The target is a LuxR-family two-component transcriptional regulator from Betaproteobacteria.

Target sequence: MEATVLIADDHPLFREAMRLVVSSALGEGSEIVECESLDAALDAVRRNPAIELAMIDINMPGMDGLAGLARLRQQAPTLPVIVVSADERHSTVEAAMSVGASGFIPKSFSRDSMTEAVNAVLGGDIYLPPSLADRDTGVPGSSPEQLQDLASRLALLTKQERCVLDYIVGGKSNKVVAIELNIAESTVKAHVSAILRKLKVSSRTQAVIKVGALLRM

The site is mostly helical. It combines a nonpolar surface, built largely from leucine, valine and alanine, with charged aspartate and arginine side chains. The binder is a 123-residue nanobody.

Starting sequence: QVQLQESGGGLVQAGGSLRLTCALSERSLIIITVGWFRQPPGKEREFVASLNTRSGRTHYTDSVKGRFTISRDNAENTLYLQMNSLKTEDTAVYYCAAGPVPYSTRPEYYWYWGQGTQVTVSS

Predicted starting complex, target first:
């Protein structure tokens, strides 16, 4: 798969490590845009609408912690963002996700784990560290109370999110959904991420399973 | 994406019958509830009947129980509302609706809606 990825970190050796992760996930032909500050990252996203993923260090110049992430999300709301951080505290992870990050990668992760995260997010899933992912995944067999909560969350979906979820349950790829709805594939990915957040799941597979439990009532 | 189209409305005398039809453009794994709502003149849209397409369970608002029957033809992907013993108060625009929640009388739980078909019951 050929894609354009933004890597924003002010540490050259870590950017090189991330370049290897991107190459492993997407192949040697992938285009990589590197930045060392928030202002450079914002400029790159503005100049290059082909960027399909941003991997952002929250500790680089101009980020001001999560305030910089919020600025990037406002400027490019359809661009999936993976936060990369040495700060692995659950509160930091939760805060990043609440700002709208599509994933969180501790800098301590192996290359294989980071590659998995990149592939998941590019597919429209949300990636969480395993410790937080366990807390966010529900038990597959659901109580009546959990199913009522899911039904209420389904009512929160926008019209476009409802259409996208219907296609996802039908097994359609993001590309097919984009064609069927006559919208950009990046917009489909943004809808998928929003659906997963609203349903409190981290993957489209989990969404299909949880919705399937509701359908069996 | 699922599209709904109603037909079968019209003018009928009180005591008469009509059968409404709703064609669904494609099948959906997530849409398990289909139903009918109506909007009487000058009033809010109100629930009439629903059918759970997996369990076969039906629900009716009290004012239509015994007179209206909701049914589905799985082969044709078509929903019906048989309306018998019609009263002038049944006059409304009737809407077909479909959604993922097993049972609800609340319009916000239905995702897809038809354009509506007018039913007018004269005395």
């Amino acid at each position: 798969m050929e894609a354009t990825v933004l890597i924003a970190d002010d540490h050259p050796l870590f950017r090189e490590a991330m370049r290897l992760v991107v190459s492993s996930a997407l192949g040697e032909g992938s285009e990589i845009v590197e930045c060392e500050s928030l202002d450079a990252a914002l400029d790159a996203v503005r100049r290059n609408p082909a960027i399909e993923l941003a991997m952002i260090d929250i500790n680089m110049p101009g980020m001001d912690g999560l305030a910089g992430l919020a600025r990037l999300r406002q400027q490019a709301p359809t661009l999936p963002v993976i936060v990369v951080s040495a700060d692995e505290r659950h509160s930091t992870v939760e805060a990043a996700m609440s700002v709208g990050a599509s994933g969180f990668i501790p800098k301590s992760f192996s290359r294989d784990s980071m590659t998995e995260a990149v592939n998941a997010v590019l597919g429209g899933d949300i990636y969480l560290p395993p410790s937080l992912a366990d807390r966010d995944t529900g038990v597959p067999g659901s109580s009546p109370e959990q199913l009522q909560d899911l039904a209420s969350r389904l009512a929160l979906l926008t019209k476009q999110e409802r259409c996208v979820l219907d296609y996802i349950v039908g097994g359609k790829s993001n590309k097919v959904v984009a064609i069927e709805l006559n919208i950009a594939e990046s917009t489909v990915k943004a809808h998928v991420s929003a659906i997963l957040r609203k349903l409190k799941v981290s993957s489209r597979t989990q969404a299909v399973i949880k919705v399937g439990a509701l359908l069996r009532m | 994406q699922v599209q709904l189209q109603e037909s079968g409305g019209g003018l009928v005398q009180a005591g008469g019958s009509l059968r409404l039809t709703c064609a669904l453009s494609e099948r959906s794994l997530i849409i398990i509830t289909v139903g009918w709502f109506r909007q009487p003149p000058g009033k809010e849209r109100e629930f009439v009947a629903s059918l759970n397409t997996r369990s076969g369970r039906t629900h009716y608002t009290d004012s239509v129980k015994g007179r209206f029957t909701i049914s589905r033809d799985n082969a044709e992907n078509t929903l019906y509302l048989q309306m018998n013993s019609l009263k002038t108060e049944d006059t409304a625009v009737y809407y077909c609706a479909a959604g993922p929640v097993p049972y609800s009388t609340r319009p916000e739980y239905y995702w897809y809606w038809g354009q509506g078909t007018q039913v007018t019951v004269s005395s």

Numbering runs sequentially along each chain, not by an antibody scheme. At the start, the binder's CDR1 loop lies against target Asp166, Val169 and Leu215, and CDR2 also reaches Leu215. CDR3 contacts target residues from Ala151 to Asp166, along with Leu214. All structures and the effects of all swaps are computed predictions, not measurements.

Round 1 makes the swap Tyr109Pro in CDR3. The variant is expected to be a far weaker binder than the starting design. Tyr109 hydrogen-bonds to target Ser152 and rests against Ala155, whereas the proline variant cannot be placed reliably. Proline both removes those side-chain interactions and restricts the backbone, which may distort the loop.

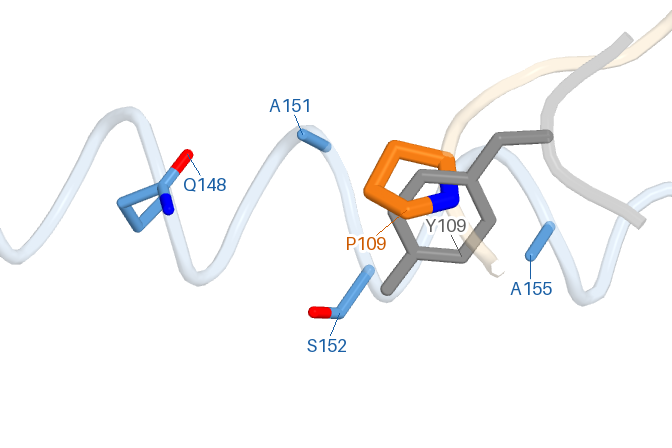
Tyr109Pro near target Ser152 and Ala155, with the old side chain gray, the new one orange and target residues blue. Dashes in these pictures mark polar contacts in a single prediction; the text follows the consensus of the predictions, so the two can differ.

Round 2 tries Arg54Met in CDR2, and a much weaker binder is expected. Arg54 lies against target Leu215. Methionine could in principle suit a leucine neighbour, so that contact does not explain the loss, and the variant's position is too uncertain to say more.

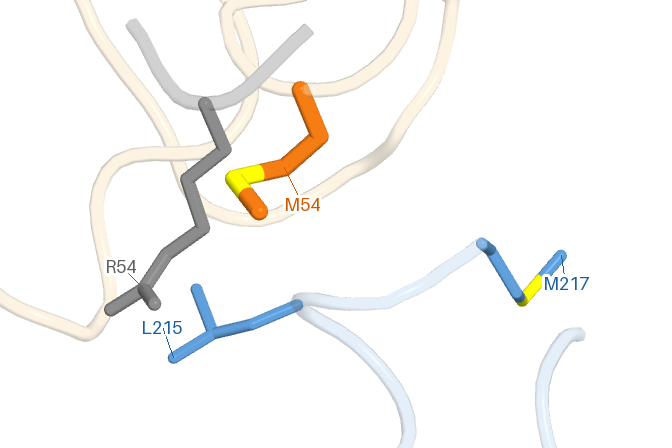
Arg54Met beside target Leu215 and Met217.

In round 3, the CDR3 swap Pro102Met is expected to give a far weaker binder. Pro102 sits against target Leu214, and no dependable arrangement emerges with methionine. Both residues are nonpolar, so proline's compact shape or its hold on the backbone is probably what matters.

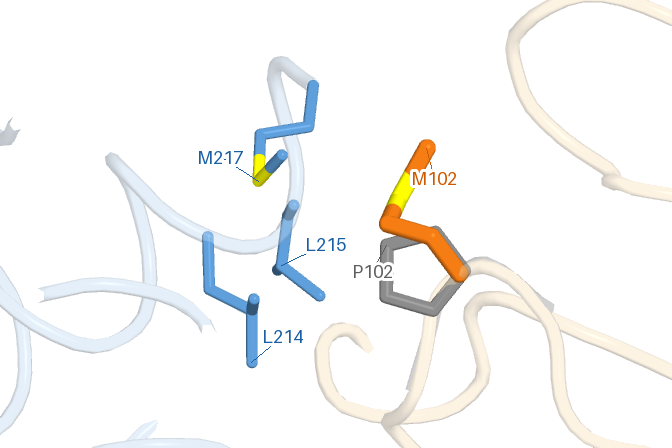
Pro102Met laid onto the earlier pose, near target Leu214, Leu215 and Met217.

Round 4 introduces Trp111Gly, also in CDR3. This design is expected to be a much weaker binder. The tryptophan nestles among target Leu154, Leu157, Arg162 and Leu165. Glycine has no side chain to cover that broad surface, a likely reason why the variant finds no settled position.

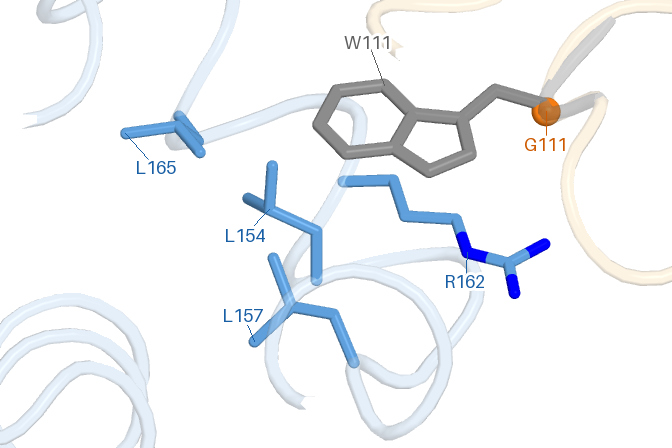
Trp111Gly laid onto the earlier pose, among target Leu154, Leu157, Arg162 and Leu165.

Round 5 combines Ile32His in CDR1 with Val101Ile and Tyr109Leu in CDR3. The expectation is a weaker binder. In the running best, Ile32 meets target Leu215, Val101 meets Ala151, and Tyr109 hydrogen-bonds to Ser152. The new contacts are uncertain. Histidine may be too polar beside a leucine, but no single swap can be blamed.

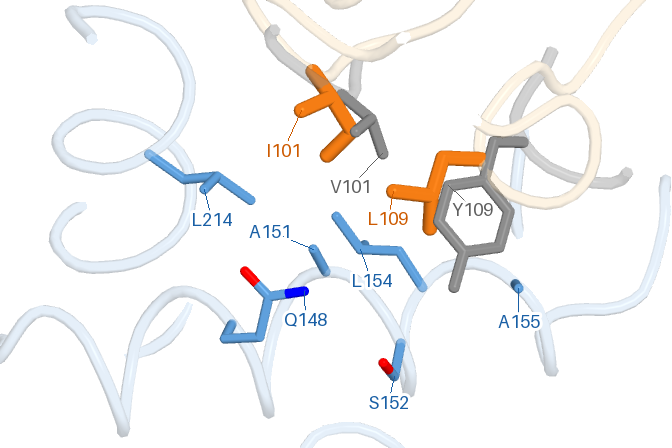
Tyr109Leu and Val101Ile near target Ala151, Ser152 and Ala155.

Round 6 brings together Ile32Asp, Val101Asn and Tyr110Asp, and the result is expected to be a far weaker binder. The original residues contact target Leu215, Ala151 and, only faintly, Arg162, respectively. The variant has no reliable placement. Burying a charge against leucine is generally costly, which makes Asp32 a suspect, though the other swaps may contribute.

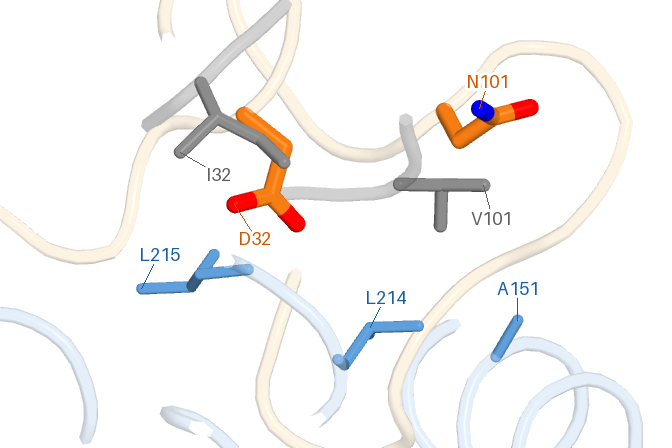
Val101Asn and Ile32Asp laid onto the earlier pose, near target Ala151, Leu214 and Leu215.

Round 7 tests Ile30Pro in CDR1. A far weaker binder is predicted. Ile30 fits against target Leu165, Asp166 and Val169, and with proline the binding geometry becomes uncertain. Proline lacks a backbone NH and allows few conformations, so it may keep the loop from following this helix.

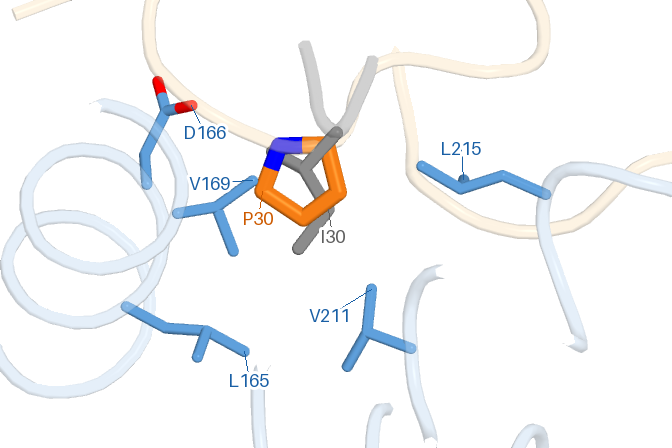
Ile30Pro laid onto the earlier pose, beside target Leu165, Asp166 and Val169.

Round 8 makes Ser28Asp and Leu29Asn in CDR1, together with Val101Tyr. The combination is expected to be a much weaker binder. Beforehand, Ser28 hydrogen-bonds to target Asp166, Leu29 touches Val169, and Val101 touches Ala151. Afterward, no contacts can be assigned with confidence. Asp28 might repel the target aspartate, or tyrosine might crowd Ala151, but the effects cannot be separated.

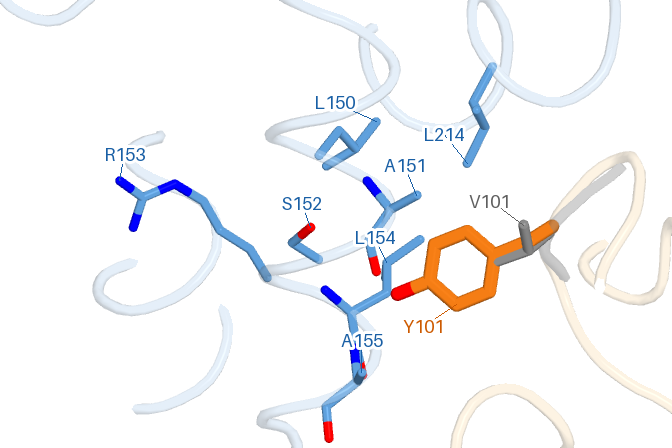
Val101Tyr laid onto the earlier pose, near target Ala151, Leu154 and Leu214.

With Ser28Tyr, Ile32Leu and Pro102Ile, the round 9 design is expected to be a far weaker binder. The swaps alter the residues facing target Asp166, Leu215 and Leu214, and the complex is left poorly defined. Replacing Pro102 was already damaging in round 3, so its loss is one plausible contributor.

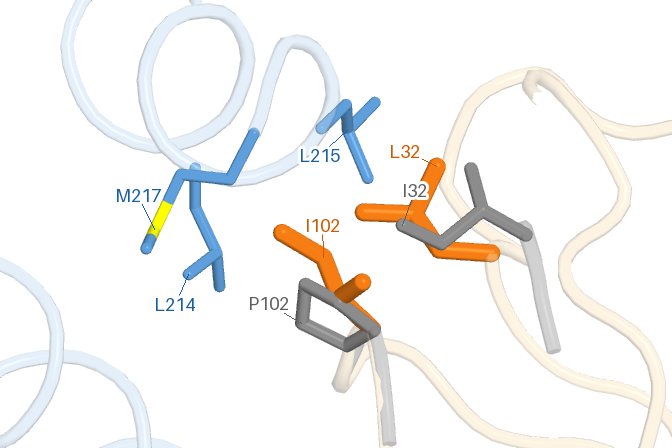
Pro102Ile and Ile32Leu laid onto the earlier pose, near target Leu214, Leu215 and Met217.

Round 10 tries Val101Asn alone. It is expected to bind about as well as the starting design, which remains the running best. Asparagine keeps valine's contact with target Ala151. Elsewhere, binder Leu29 and Trp111 gain backbone hydrogen bonds to target Asp166 and Arg162, respectively, and binder Tyr103 meets target Met217, while Tyr109 loses its bond to target Ser152. This tolerance suggests that the loss in round 6 involved one or both aspartates.

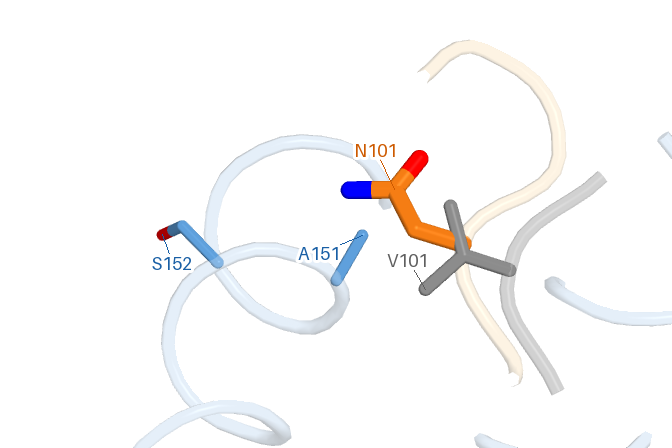
Val101Asn beside target Ala151 and Ser152.

Round 11 makes Val34Leu in CDR1. This variant is expected to be a stronger binder, and it becomes the running best. Neither residue is in steady contact with the target, although the backbone of binder Trp111 gains a hydrogen bond to target Arg162. The larger side chain may adjust the loops from within the nanobody. That same bond appeared without benefit in round 10, however, so the contacts do not fully explain the gain.

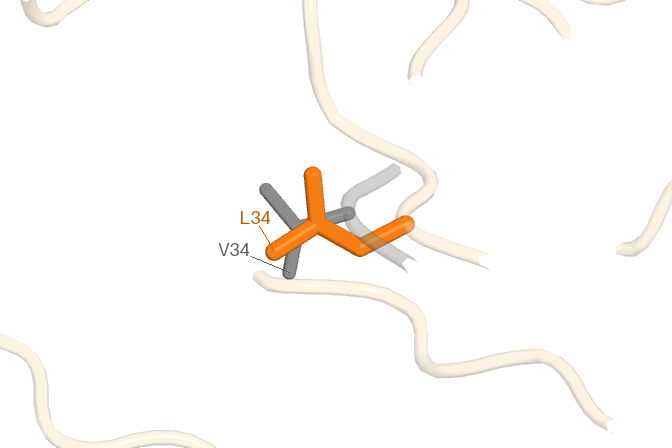
Val34Leu, with no target residue close enough to be drawn.

Round 12 adds Pro100Val, Tyr103Arg and Tyr112Arg, all in CDR3, and a far weaker binder is expected. In the running best these positions make only glancing contact: Pro100 with target Leu154, Leu214 and Leu215, Tyr103 with Met217, and Tyr112 with Arg162 and Cys163. The variant cannot be positioned reliably. Losing proline may loosen the loop, and added positive charge may be unwelcome near target Arg162.

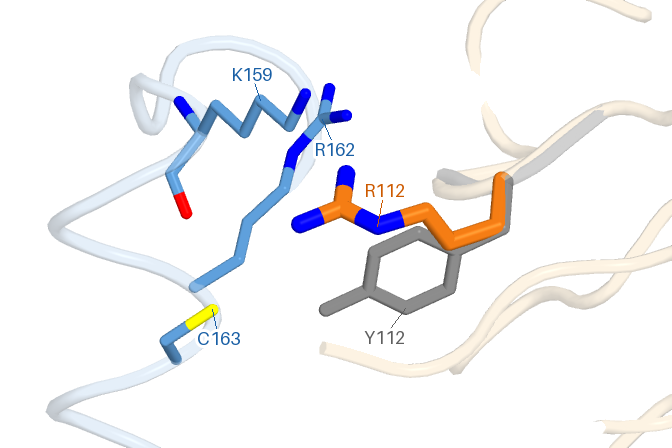
Tyr112Arg laid onto the earlier pose, near target Lys159, Arg162 and Cys163.

Round 13 tests Leu29Asn by itself. A stronger binder is expected, and the swap is carried forward with Val34Leu. Leu29 touched target Val169 and made a backbone hydrogen bond to Asp166. Asparagine keeps both interactions, adds hydrogen bonds to the backbone and side chain of Asp166, and reaches Gly170. Binder Ile30 trades target Val169 for Val211, and Tyr109 loses its bond to target Ser152. The amide seems to satisfy polar groups that leucine's side chain could not. The same swap was part of round 8, showing how a combination can hide a useful change.

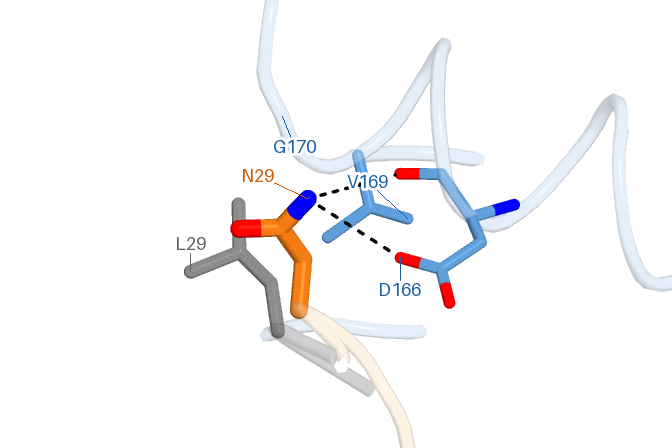
Leu29Asn beside target Asp166, Val169 and Gly170.

Round 14 combines Asn29Gln, Pro102Gly and Tyr109Ser. The design is expected to be a far weaker binder than the running best. The old residues supplied hydrogen bonds to target Asp166, contact with Leu214 and Met217, and contact with Ser152 and Ala155, respectively. Where their replacements sit is unclear. Glutamine may be too long for asparagine's bonding geometry, and glycine may make CDR3 too flexible.

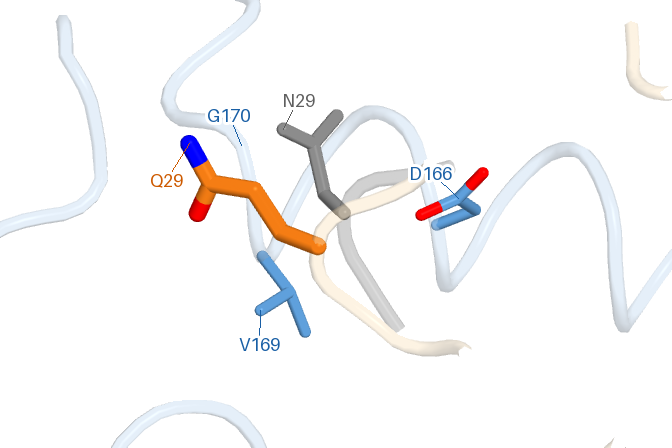
Asn29Gln beside target Asp166, Val169 and Gly170.

In round 15, Ser28Lys, Arg54Ile and Trp111Val are expected to produce a much weaker binder. Ser28 hydrogen-bonds to target Asp166, while Arg54 touches Leu215 and lies near the like-charged Arg216. Trp111 covers target Leu154, Leu157 and Arg162 and hydrogen-bonds to the Leu154 backbone. No trustworthy arrangement is found after the swaps. Any relief of charge repulsion is apparently outweighed, in keeping with the sensitivity of positions 54 and 111 in rounds 2 and 4.

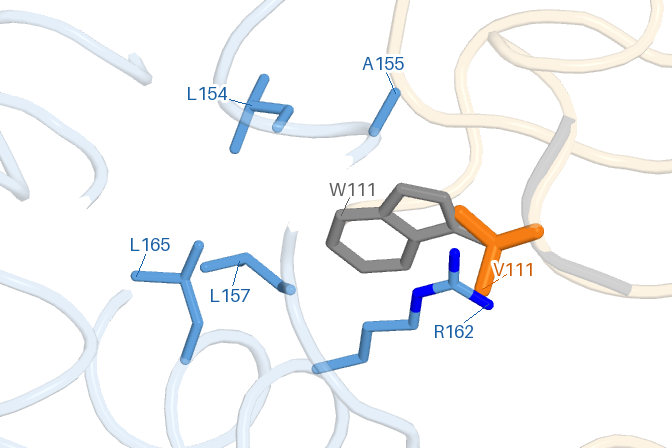
Trp111Val laid onto the earlier pose, among target Leu154, Leu157 and Arg162.

Round 16 brings together Ile30Val, Ile32Val and Tyr109Leu. The result is expected to be a stronger binder, and all three swaps enter the running best. Ile30 touched target Leu165, Asp166, Val211 and Leu215, whereas Val30 settles against Asp166 and Val169. Val32 retains the contact with target Leu215. Leu109 only brushes target Ala151, Ser152 and Ala155, where tyrosine had rested on the latter two. Smaller nonpolar side chains may seat CDR1 more comfortably, but the credit belongs to the set.

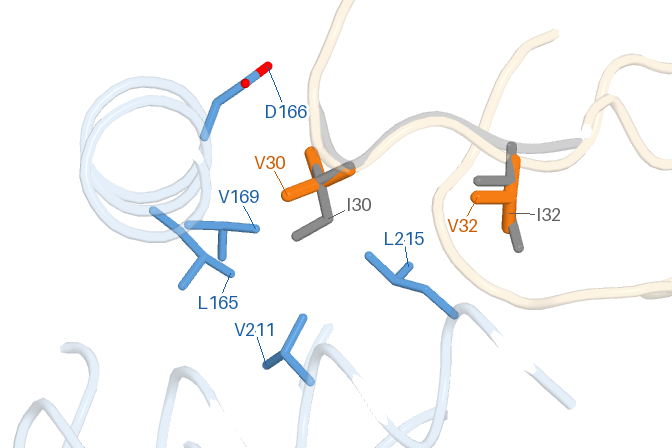
Ile30Val and Ile32Val near target Asp166, Val169 and Leu215.

Round 17 tries Ser28Met. Predicted binding is essentially unchanged, so the running best keeps its serine. Methionine lies against target Asp166 in place of hydrogen-bonding to it. The backbone of binder Val30 gains a bond to that aspartate, while Asn29 loses its bond to the aspartate's side chain and its contacts with target Val169 and Gly170. The gains and losses may roughly cancel.

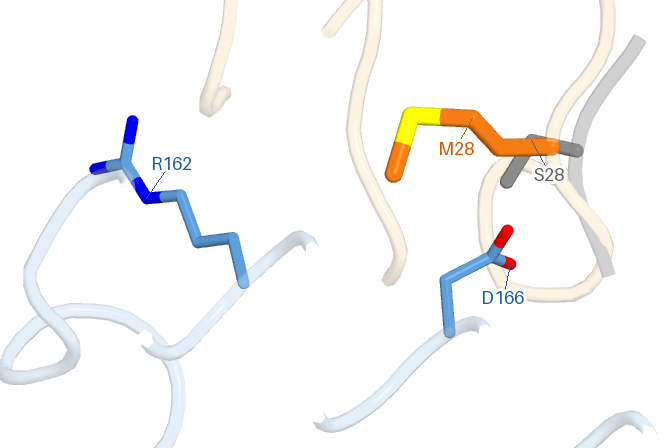
Ser28Met beside target Arg162 and Asp166.

The overall best is the round 16 design, carrying Leu29Asn, Ile30Val, Ile32Val, Val34Leu and Tyr109Leu. It is expected to be a far stronger binder than the starting nanobody, although its interface is predicted with only moderate confidence.

Final sequence: QVQLQESGGGLVQAGGSLRLTCALSERSNVIVTLGWFRQPPGKEREFVASLNTRSGRTHYTDSVKGRFTISRDNAENTLYLQMNSLKTEDTAVYYCAAGPVPYSTRPELYWYWGQGTQVTVSS

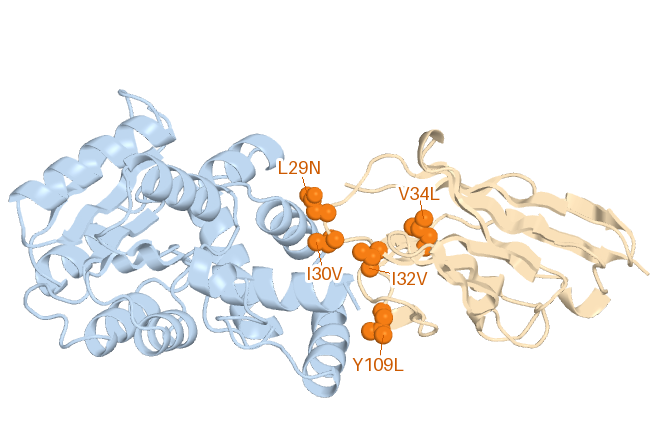
The whole final complex, with the target pale blue, the binder pale orange and side chains that differ from the start as orange spheres.

The predictions favor a binder that pairs hydrogen bonding around target Asp166 with nonpolar cover for the target's leucines. In CDR1, that means asparagine at 29 and compact nonpolar residues at 30 and 32, with serine or methionine acceptable at 28. Leucine at 34 appears to help indirectly. In CDR3, the favored anchors are Trp111, against target Leu154, Leu157 and Arg162, and Pro102, against Leu214 and Leu215. Binder Arg54 is also worth keeping, though its contacts do not show why. Position 101 accepts valine or asparagine, and 109 can be leucine, at least alongside the CDR1 valines.

The predictions disfavor proline at 30 or 109 and the replacements tried for Arg54, Pro102 and Trp111. New charges at 28, 32, 103, 110 or 112 also look best avoided, though these were seen only in combination with other swaps.